# Minibinder design against a Parcubacteria secondary thiamine-phosphate synthase enzyme

An isoleucine on a target helix sits in the middle of this site, touched by three side chains of the starting 63-residue minibinder. The target is a secondary thiamine-phosphate synthase enzyme from the Parcubacteria group. All structures and binding effects here are computed, so they are plausible estimates rather than measurements.

Target sequence: MRQTVVPNIRFKDITQEVTRIVALSEIHEGIVAVQTLHTTTALIVNENEEGLVENDIPLFFQKVCSEANYAHDCVERLQTLPQEPANGAAHLRSIALSRGNPSVSLIIANYKIHLGTWQSIILYDFDPDDRPCRTVIVQILGNHQ

Starting binder: RRRDLRGRLIPRLAALQIDPDGRATILVNALIPDDDEPLTEEEREANREFDRRFDEAVARARR

Predicted complex (target, then binder):
């Protein structure tokens, strides 16, 4: 994951990986669904411009979903879960960016994903510390011509 | 092998595992057999290995 200007917000552009999966599928036309499995991450399709992705988006979520004393992070709960971080803000940032939807759906035609010139598939990680990895699943449903 | 898949609705499944350093590992489903070329035992084993690894990746996903 690439670091942003906010210490506990990272991201990865996964456009190339998804494009490769679609190419390997040999599907002529159909739909690809790209789904994160983590409640502290979010997928978007937007411009991968450095100022937007590394600065403006992270600072926006730091401001609107700031660190605070969330009930999710209460001491009683965390004491029973020694490997759980205080991550209430990360959940809110994920919900706000994704609108509660873990996935994006994209069009396949002529054996490829069709993205606008400035569109990238970007995974944000709002709770990146001490994680082994993040998992994104991809399903393609379509036909071969 | 494209003509062997002609007209079929083909589900393809994959996983991306992204480590803390940003390296992505791609797990993809193995080949679907055509009418004239069934999967070899090696290809069938590759499909079973994919299923195991995919299920493990899903089961190990944390918040």
């Amino acid at each position: 994951m690439r670091q942003t200007v906010v210490p506990n917000i990272r991201f990865k552009d996964i456009t190339q990986e998804v494009t490769r999966i679609v190419a390997l599928s040999e599907i002529h036309e159909g739909i690809v669904a790209v789904q994160t499995l983590h409640t502290t991450t979010a997928l978007i399709v937007n411009e991968n411009e450095e100022g937007l992705v590394e600065n403006d988006i992270p600072l926006f979520f730091q401001k609107v979903c700031s660190e605070a004393n969330y009930a999710h992070d209460c001491v009683e709960r965390l004491q029973t879960l020694p490997q759980e971080p205080a991550n209430g803000a990360a959940h809110l940032r994920s919900i706000a960016l994704s609108r509660g939807n873990p996935s994006v759906s994209l069009i396949i035609a002529n054996y490829k994903i069709h993205l606008g010139t400035w569109q990238s598939i970007i995974l944000y990680d709002f709770d990146p510390d001490d994680r082994p990895c993040r998992t994104v699943i991809v399903q393609i449903l379509g036909n071969h011509q | 092998r494209r003509r062997d898949l002609r007209g079929r609705l083909i589900p393809r499944l994959a996983a991306l595992q992204i480590d803390p350093d940003g390296r992505a590992t791609i797990l993809v489903n193995a080949l679907i057999p055509d009418d004239d070329e069934p999967l070899t035992e090696e290809e069938r084993e590759a499909n079973r290995e994919f299923d195991r690894r995919f299920d493990e990746a899903v089961a190990r996903a944390r918040r």

Each variant is made from the reference, the best design so far. Target residues are labelled as such, and all others are the binder's.

Variant 1. I10L/A61Y changes a first-strand residue lying against target I27 and a tail residue touching target L37. The predicted loss is large. No reliable pose emerges, so contacts cannot show which mutation is responsible.

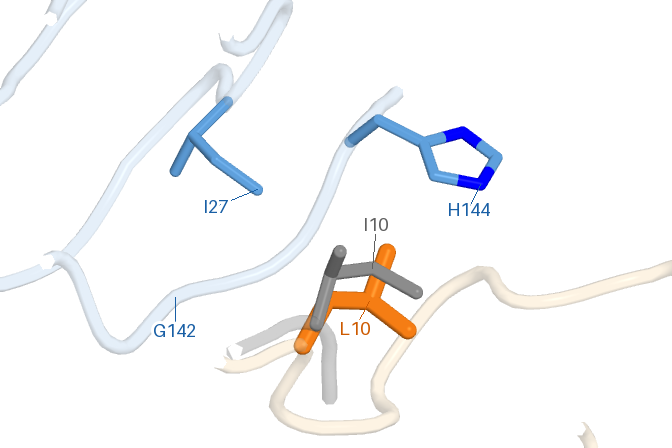
I10L near target I27, G142 and H144, with the old side chain gray, the new one orange and target residues blue. Each close-up shows one of several predicted models, with close polar atoms joined by dashes; some don't hold up in repeat predictions, and the text doesn't count them.

Variant 2. R12A/I26F alters the second and third strands, where R12 touches target S25 and I140, and I26 rests on target E17, R20 and I21. The pair is expected to hurt badly. The binder cannot be placed with confidence, leaving the cause open.

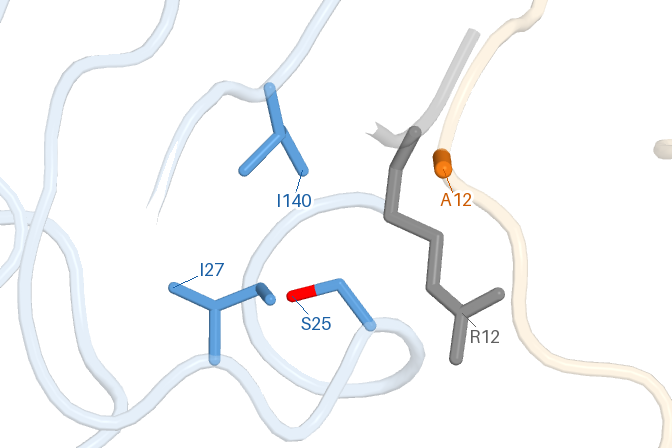
R12A beside target S25, I27 and I140.

Variant 3. P20S/V28F replaces a loop proline contacting target M1 and P132, and a third-strand valine that hardly reaches target I21 and L24. The modelled interaction gets stronger, and this becomes the reference. S20 keeps the backbone hydrogen bond to target M1, while F28 covers target I21, L24 and S25. The larger ring plausibly buries more of this hydrophobic helix face, although either mutation could contribute.

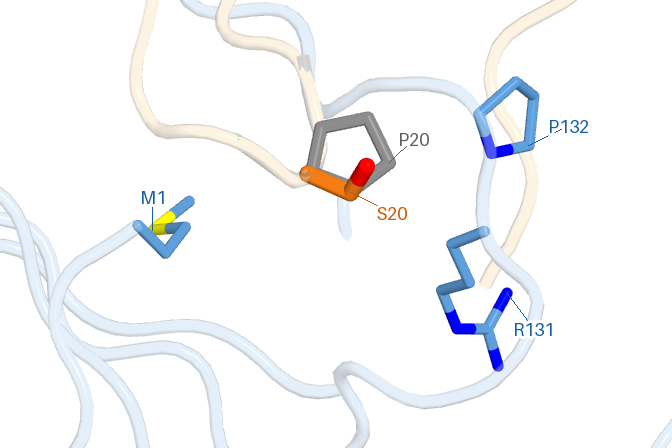
P20S with target M1, R131 and P132.

Variant 4. D19S/D21I removes two aspartates around that loop: D19 shares a backbone bond with target M1, which D21 only grazes. This is predicted to be very harmful. Both replacements keep those contacts, but packing against target I27 and R20 is lost elsewhere. Aspartates often support turns, so the hairpin may have shifted.

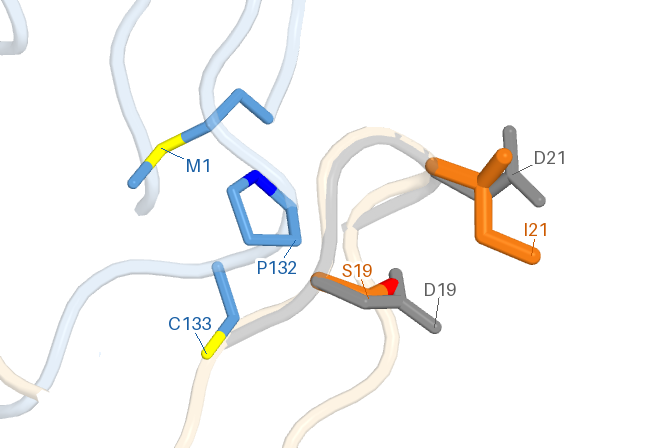
D19S/D21I near target M1, P132 and C133.

Variant 5. L9V/A24K changes first-strand L9, against target L141 and G142, and third-strand A24, against target E17. A large predicted loss follows. K24 forms a salt bridge with target E17 but approaches the positive target K12, and V9 retains only target L141. Repulsion or reduced packing may outweigh the new bridge.

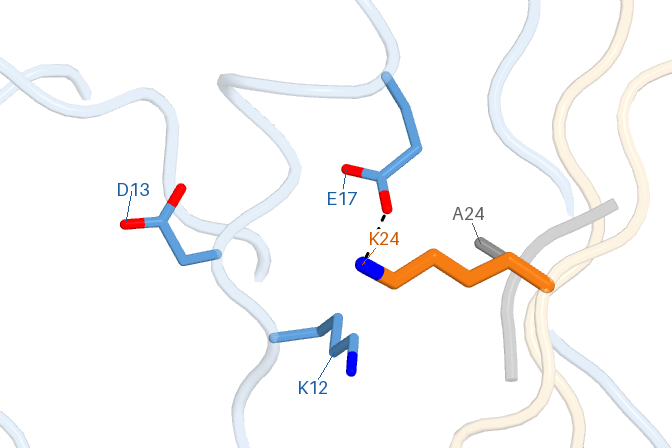
A24K among target K12, D13 and E17.

Variant 6. R12A/A30R removes the arginine touching target S25 and I27 and adds one at a third-strand position with no lasting contact. The pair is expected to help and is carried forward. A12 keeps the backbone bond to target I140 and nestles against it, while R30 forms a salt bridge with target E26. The charge pairing may supply the gain, and the long side chain at 12 appears dispensable here.

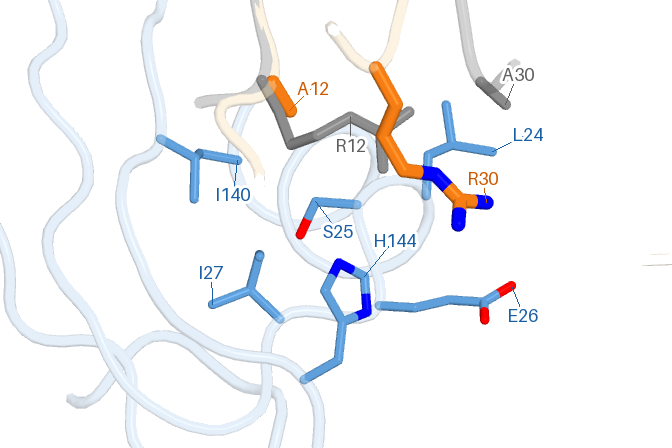
R12A/A30R with target S25, E26, I27 and I140.

Variant 7. A12T alters the alanine lying against target I140. The modelled interaction gets much weaker. The backbone bond survives, but that packing goes, as do contacts from L5, R6 and L9 to the target's C-terminal stretch. A branched side chain probably fits poorly here and displaces the preceding segment.

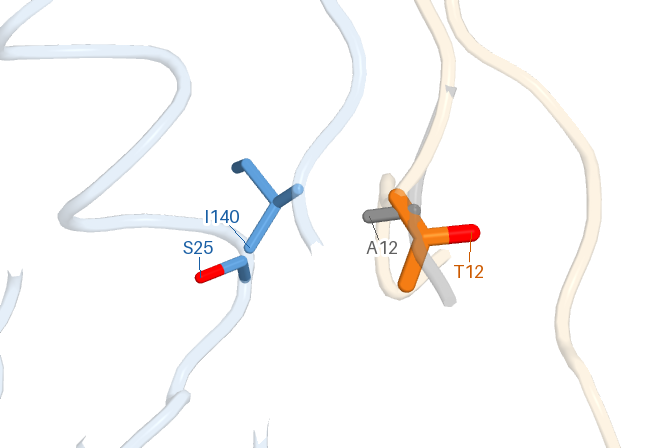
A12T beside target S25 and I140.

Variant 8. I10H/A12E replaces residues that rest on target H144 and I140, respectively. It is predicted to destabilize the complex greatly. Both retain their contacts and E12 adds target S25, yet the R30 salt bridge disappears. Placing a carboxylate near the acidic target E26 may be unfavorable, though the histidine could also be responsible.

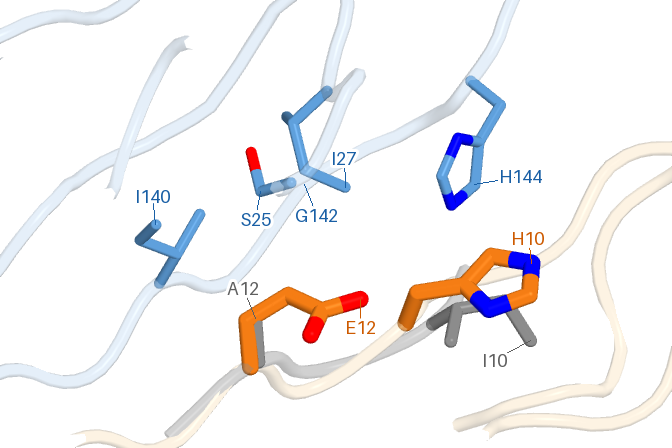
I10H/A12E with target S25, I140, G142 and H144.

Variant 9. R8Y/R63Y replaces two arginines. R8 only brushes target residues 142–144, whereas the terminal R63 bonds through its backbone to target T39 and T40, touches target H91 and pairs with target E84. The result is a predicted loss. Y8 stays peripheral, and Y63 has just a backbone bond to target R131, suggesting that the loosened tail is the cost.

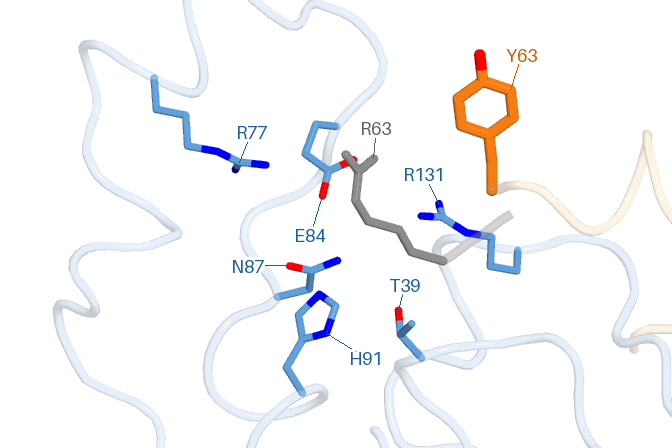
R63Y near target T39, R77, E84, H91 and R131.

Variant 10. I26F/R30P changes the isoleucine on target E17, R20 and I21 and the arginine paired with target E26. This is expected to hurt severely. F26 trades target E17 for target L24, P30 makes no steady contact, and R63 loses backbone bonds to target T39 and T40. Proline removes the charge and may distort the strand, but the ring could also fit poorly.

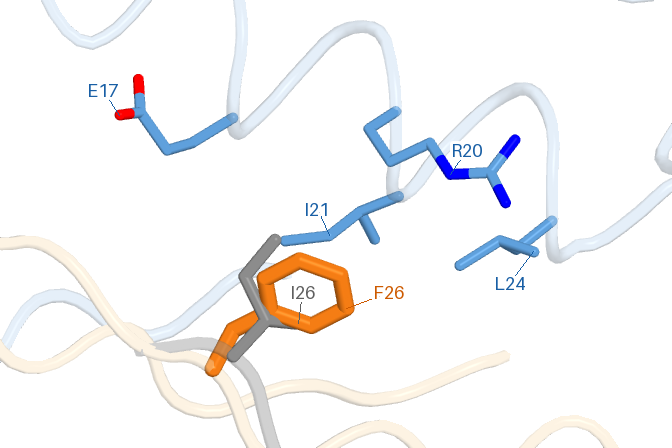
I26F against target E17, R20, I21 and L24.

Variant 11. G22A adds a methyl group early in the third strand, where the glycine backbone bonds to target K12. The predicted loss is large. A22 scarcely meets that lysine, and the R30 salt bridge goes too. The hairpin may need a backbone shape that glycine adopts most easily.

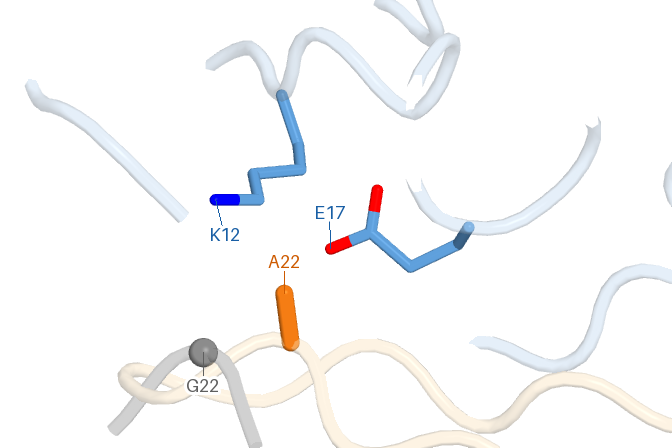
G22A near target K12 and E17, with the old binder overlaid on the new pose.

Variant 12. G7E/R63A changes a first-strand glycine skimming target H144 and the arginine engaging target T39, T40, E84 and H91. The modelled interaction gets far weaker. E7 finds no stable partner, and A63 has only a backbone bond to target R131. As in variant 9, arginine seems to hold the tail in place, though losing glycine may add to the damage.

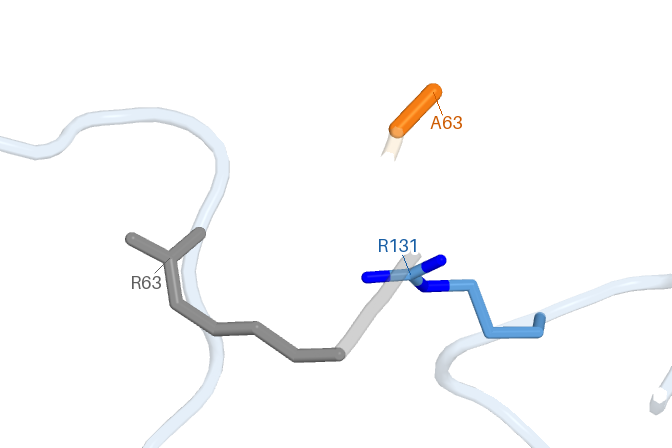
R63A beside target R131, with the old binder overlaid on the new pose.

Variant 13. Q17N/A61V shortens a second-strand residue lightly touching target C133, R134 and T135, and enlarges the alanine on target L37. It is predicted to be harmful. N17 gains a hydrogen bond to target T135 and V61 adds target H38, but R63 loses its salt bridge with target E84. Extra bulk at 61 may nudge the tail aside.

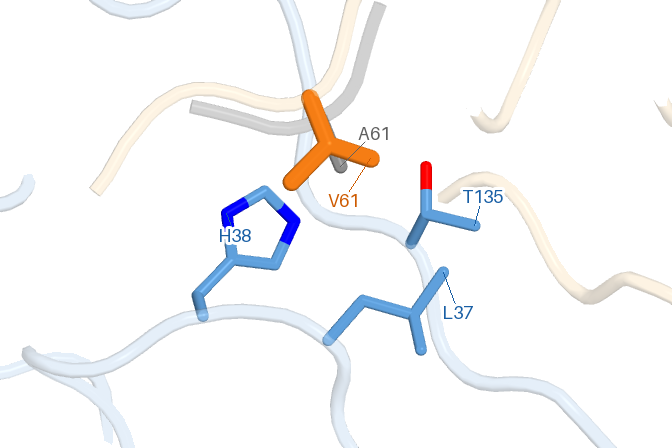
A61V with target L37, H38 and T135.

Variant 14. A57I enlarges a helix residue that only just reaches target T135. This is predicted to stabilize the complex and becomes the reference. I57 now sits against the threonine, probably filling a gap between the binder's helix and the target's strand with nonpolar surface.

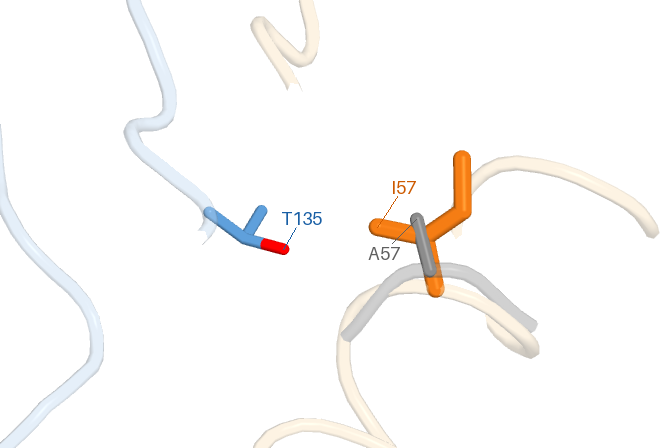
A57I next to target T135.

Variant 15. A24L/R30Y replaces the alanine on target E17 and the arginine paired with target E26. The pair is expected to hurt considerably. The leucine gains no new partner, Y30 has no steady one, and L5 and L9 lose their packing. The missing salt bridge or crowding at 24 could explain this.

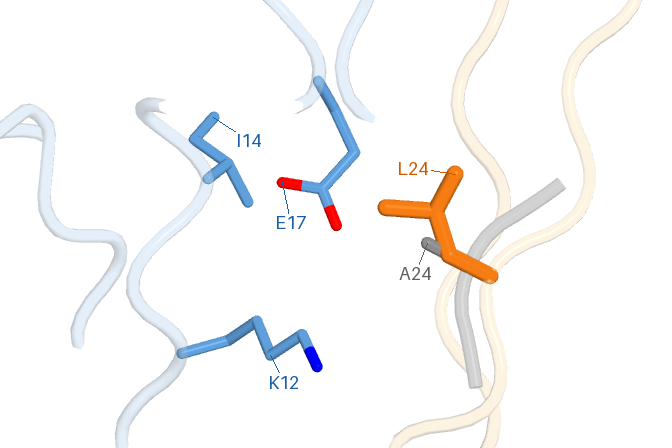
A24L near target K12, I14 and E17.

Variant 16. G22Q/R62Y changes the glycine bonded to target K12 and a tail arginine that bonds to target H38, Q83 and D130 and pairs with target E84. A large predicted loss results. Q22 keeps its backbone bond and adds target M1 and R2. Y62 lies on target R131 and P132 but, of the old bonds, keeps only that to target H38. The R30 bridge also goes, so lost polar contacts or strain at 22 may outweigh the added packing.

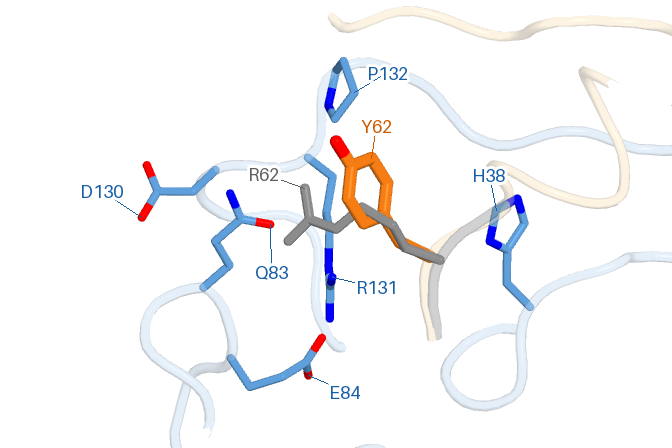
R62Y among target H38, Q83, E84, D130, R131 and P132.

Variant 17. F28V restores the starting valine where the ring covers target I21, L24 and S25. The modelled interaction gets much weaker. V28 makes no lasting contact, and L5, P11 and R30 lose theirs. This single reversal supports F28 as a source of the gain in variant 3.

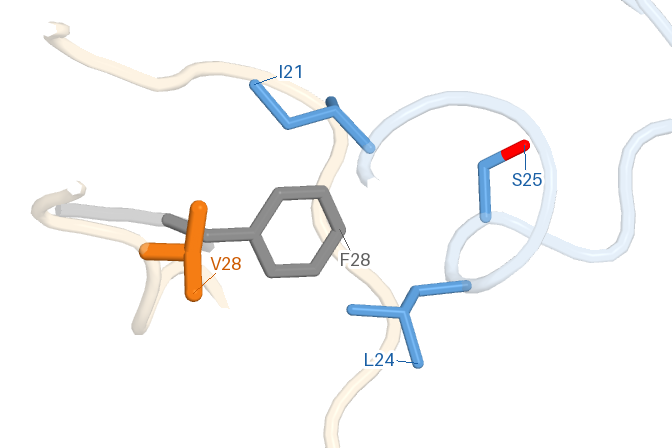
F28V facing target I21, L24 and S25.

The best design is variant 14, carrying R12A/P20S/V28F/A30R/A57I, a large predicted gain over the start.

Final binder: RRRDLRGRLIPALAALQIDSDGRATILFNRLIPDDDEPLTEEEREANREFDRRFDEIVARARR

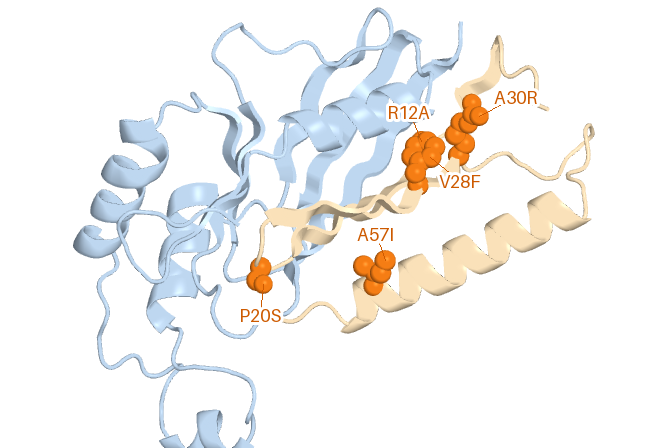
The final complex, with the target pale blue, the binder pale orange and side chains that differ from the start as orange spheres.

The predictions favor a binder whose second strand pairs with the target's: A12, A14, L16 and I18 make backbone bonds to target I140, V138, V136 and R134. Nonpolar side chains flank this pairing. The best supported are phenylalanine at 28, over target I21 and L24, and isoleucine at 57, on target T135. Arginines appear to suit position 30, facing target E26, and positions 62 and 63, near target E84, although each was changed only alongside another mutation.

The predictions also favor keeping alanine at 12 and glycine at 22, where even small enlargements are costly. Paired mutations argue more tentatively against bulk at 24 and 61, phenylalanine at 26, and replacing the aspartates at 19 and 21. Added local contacts are not expected to help when they come at the expense of the hairpin's fit or the tail's anchoring.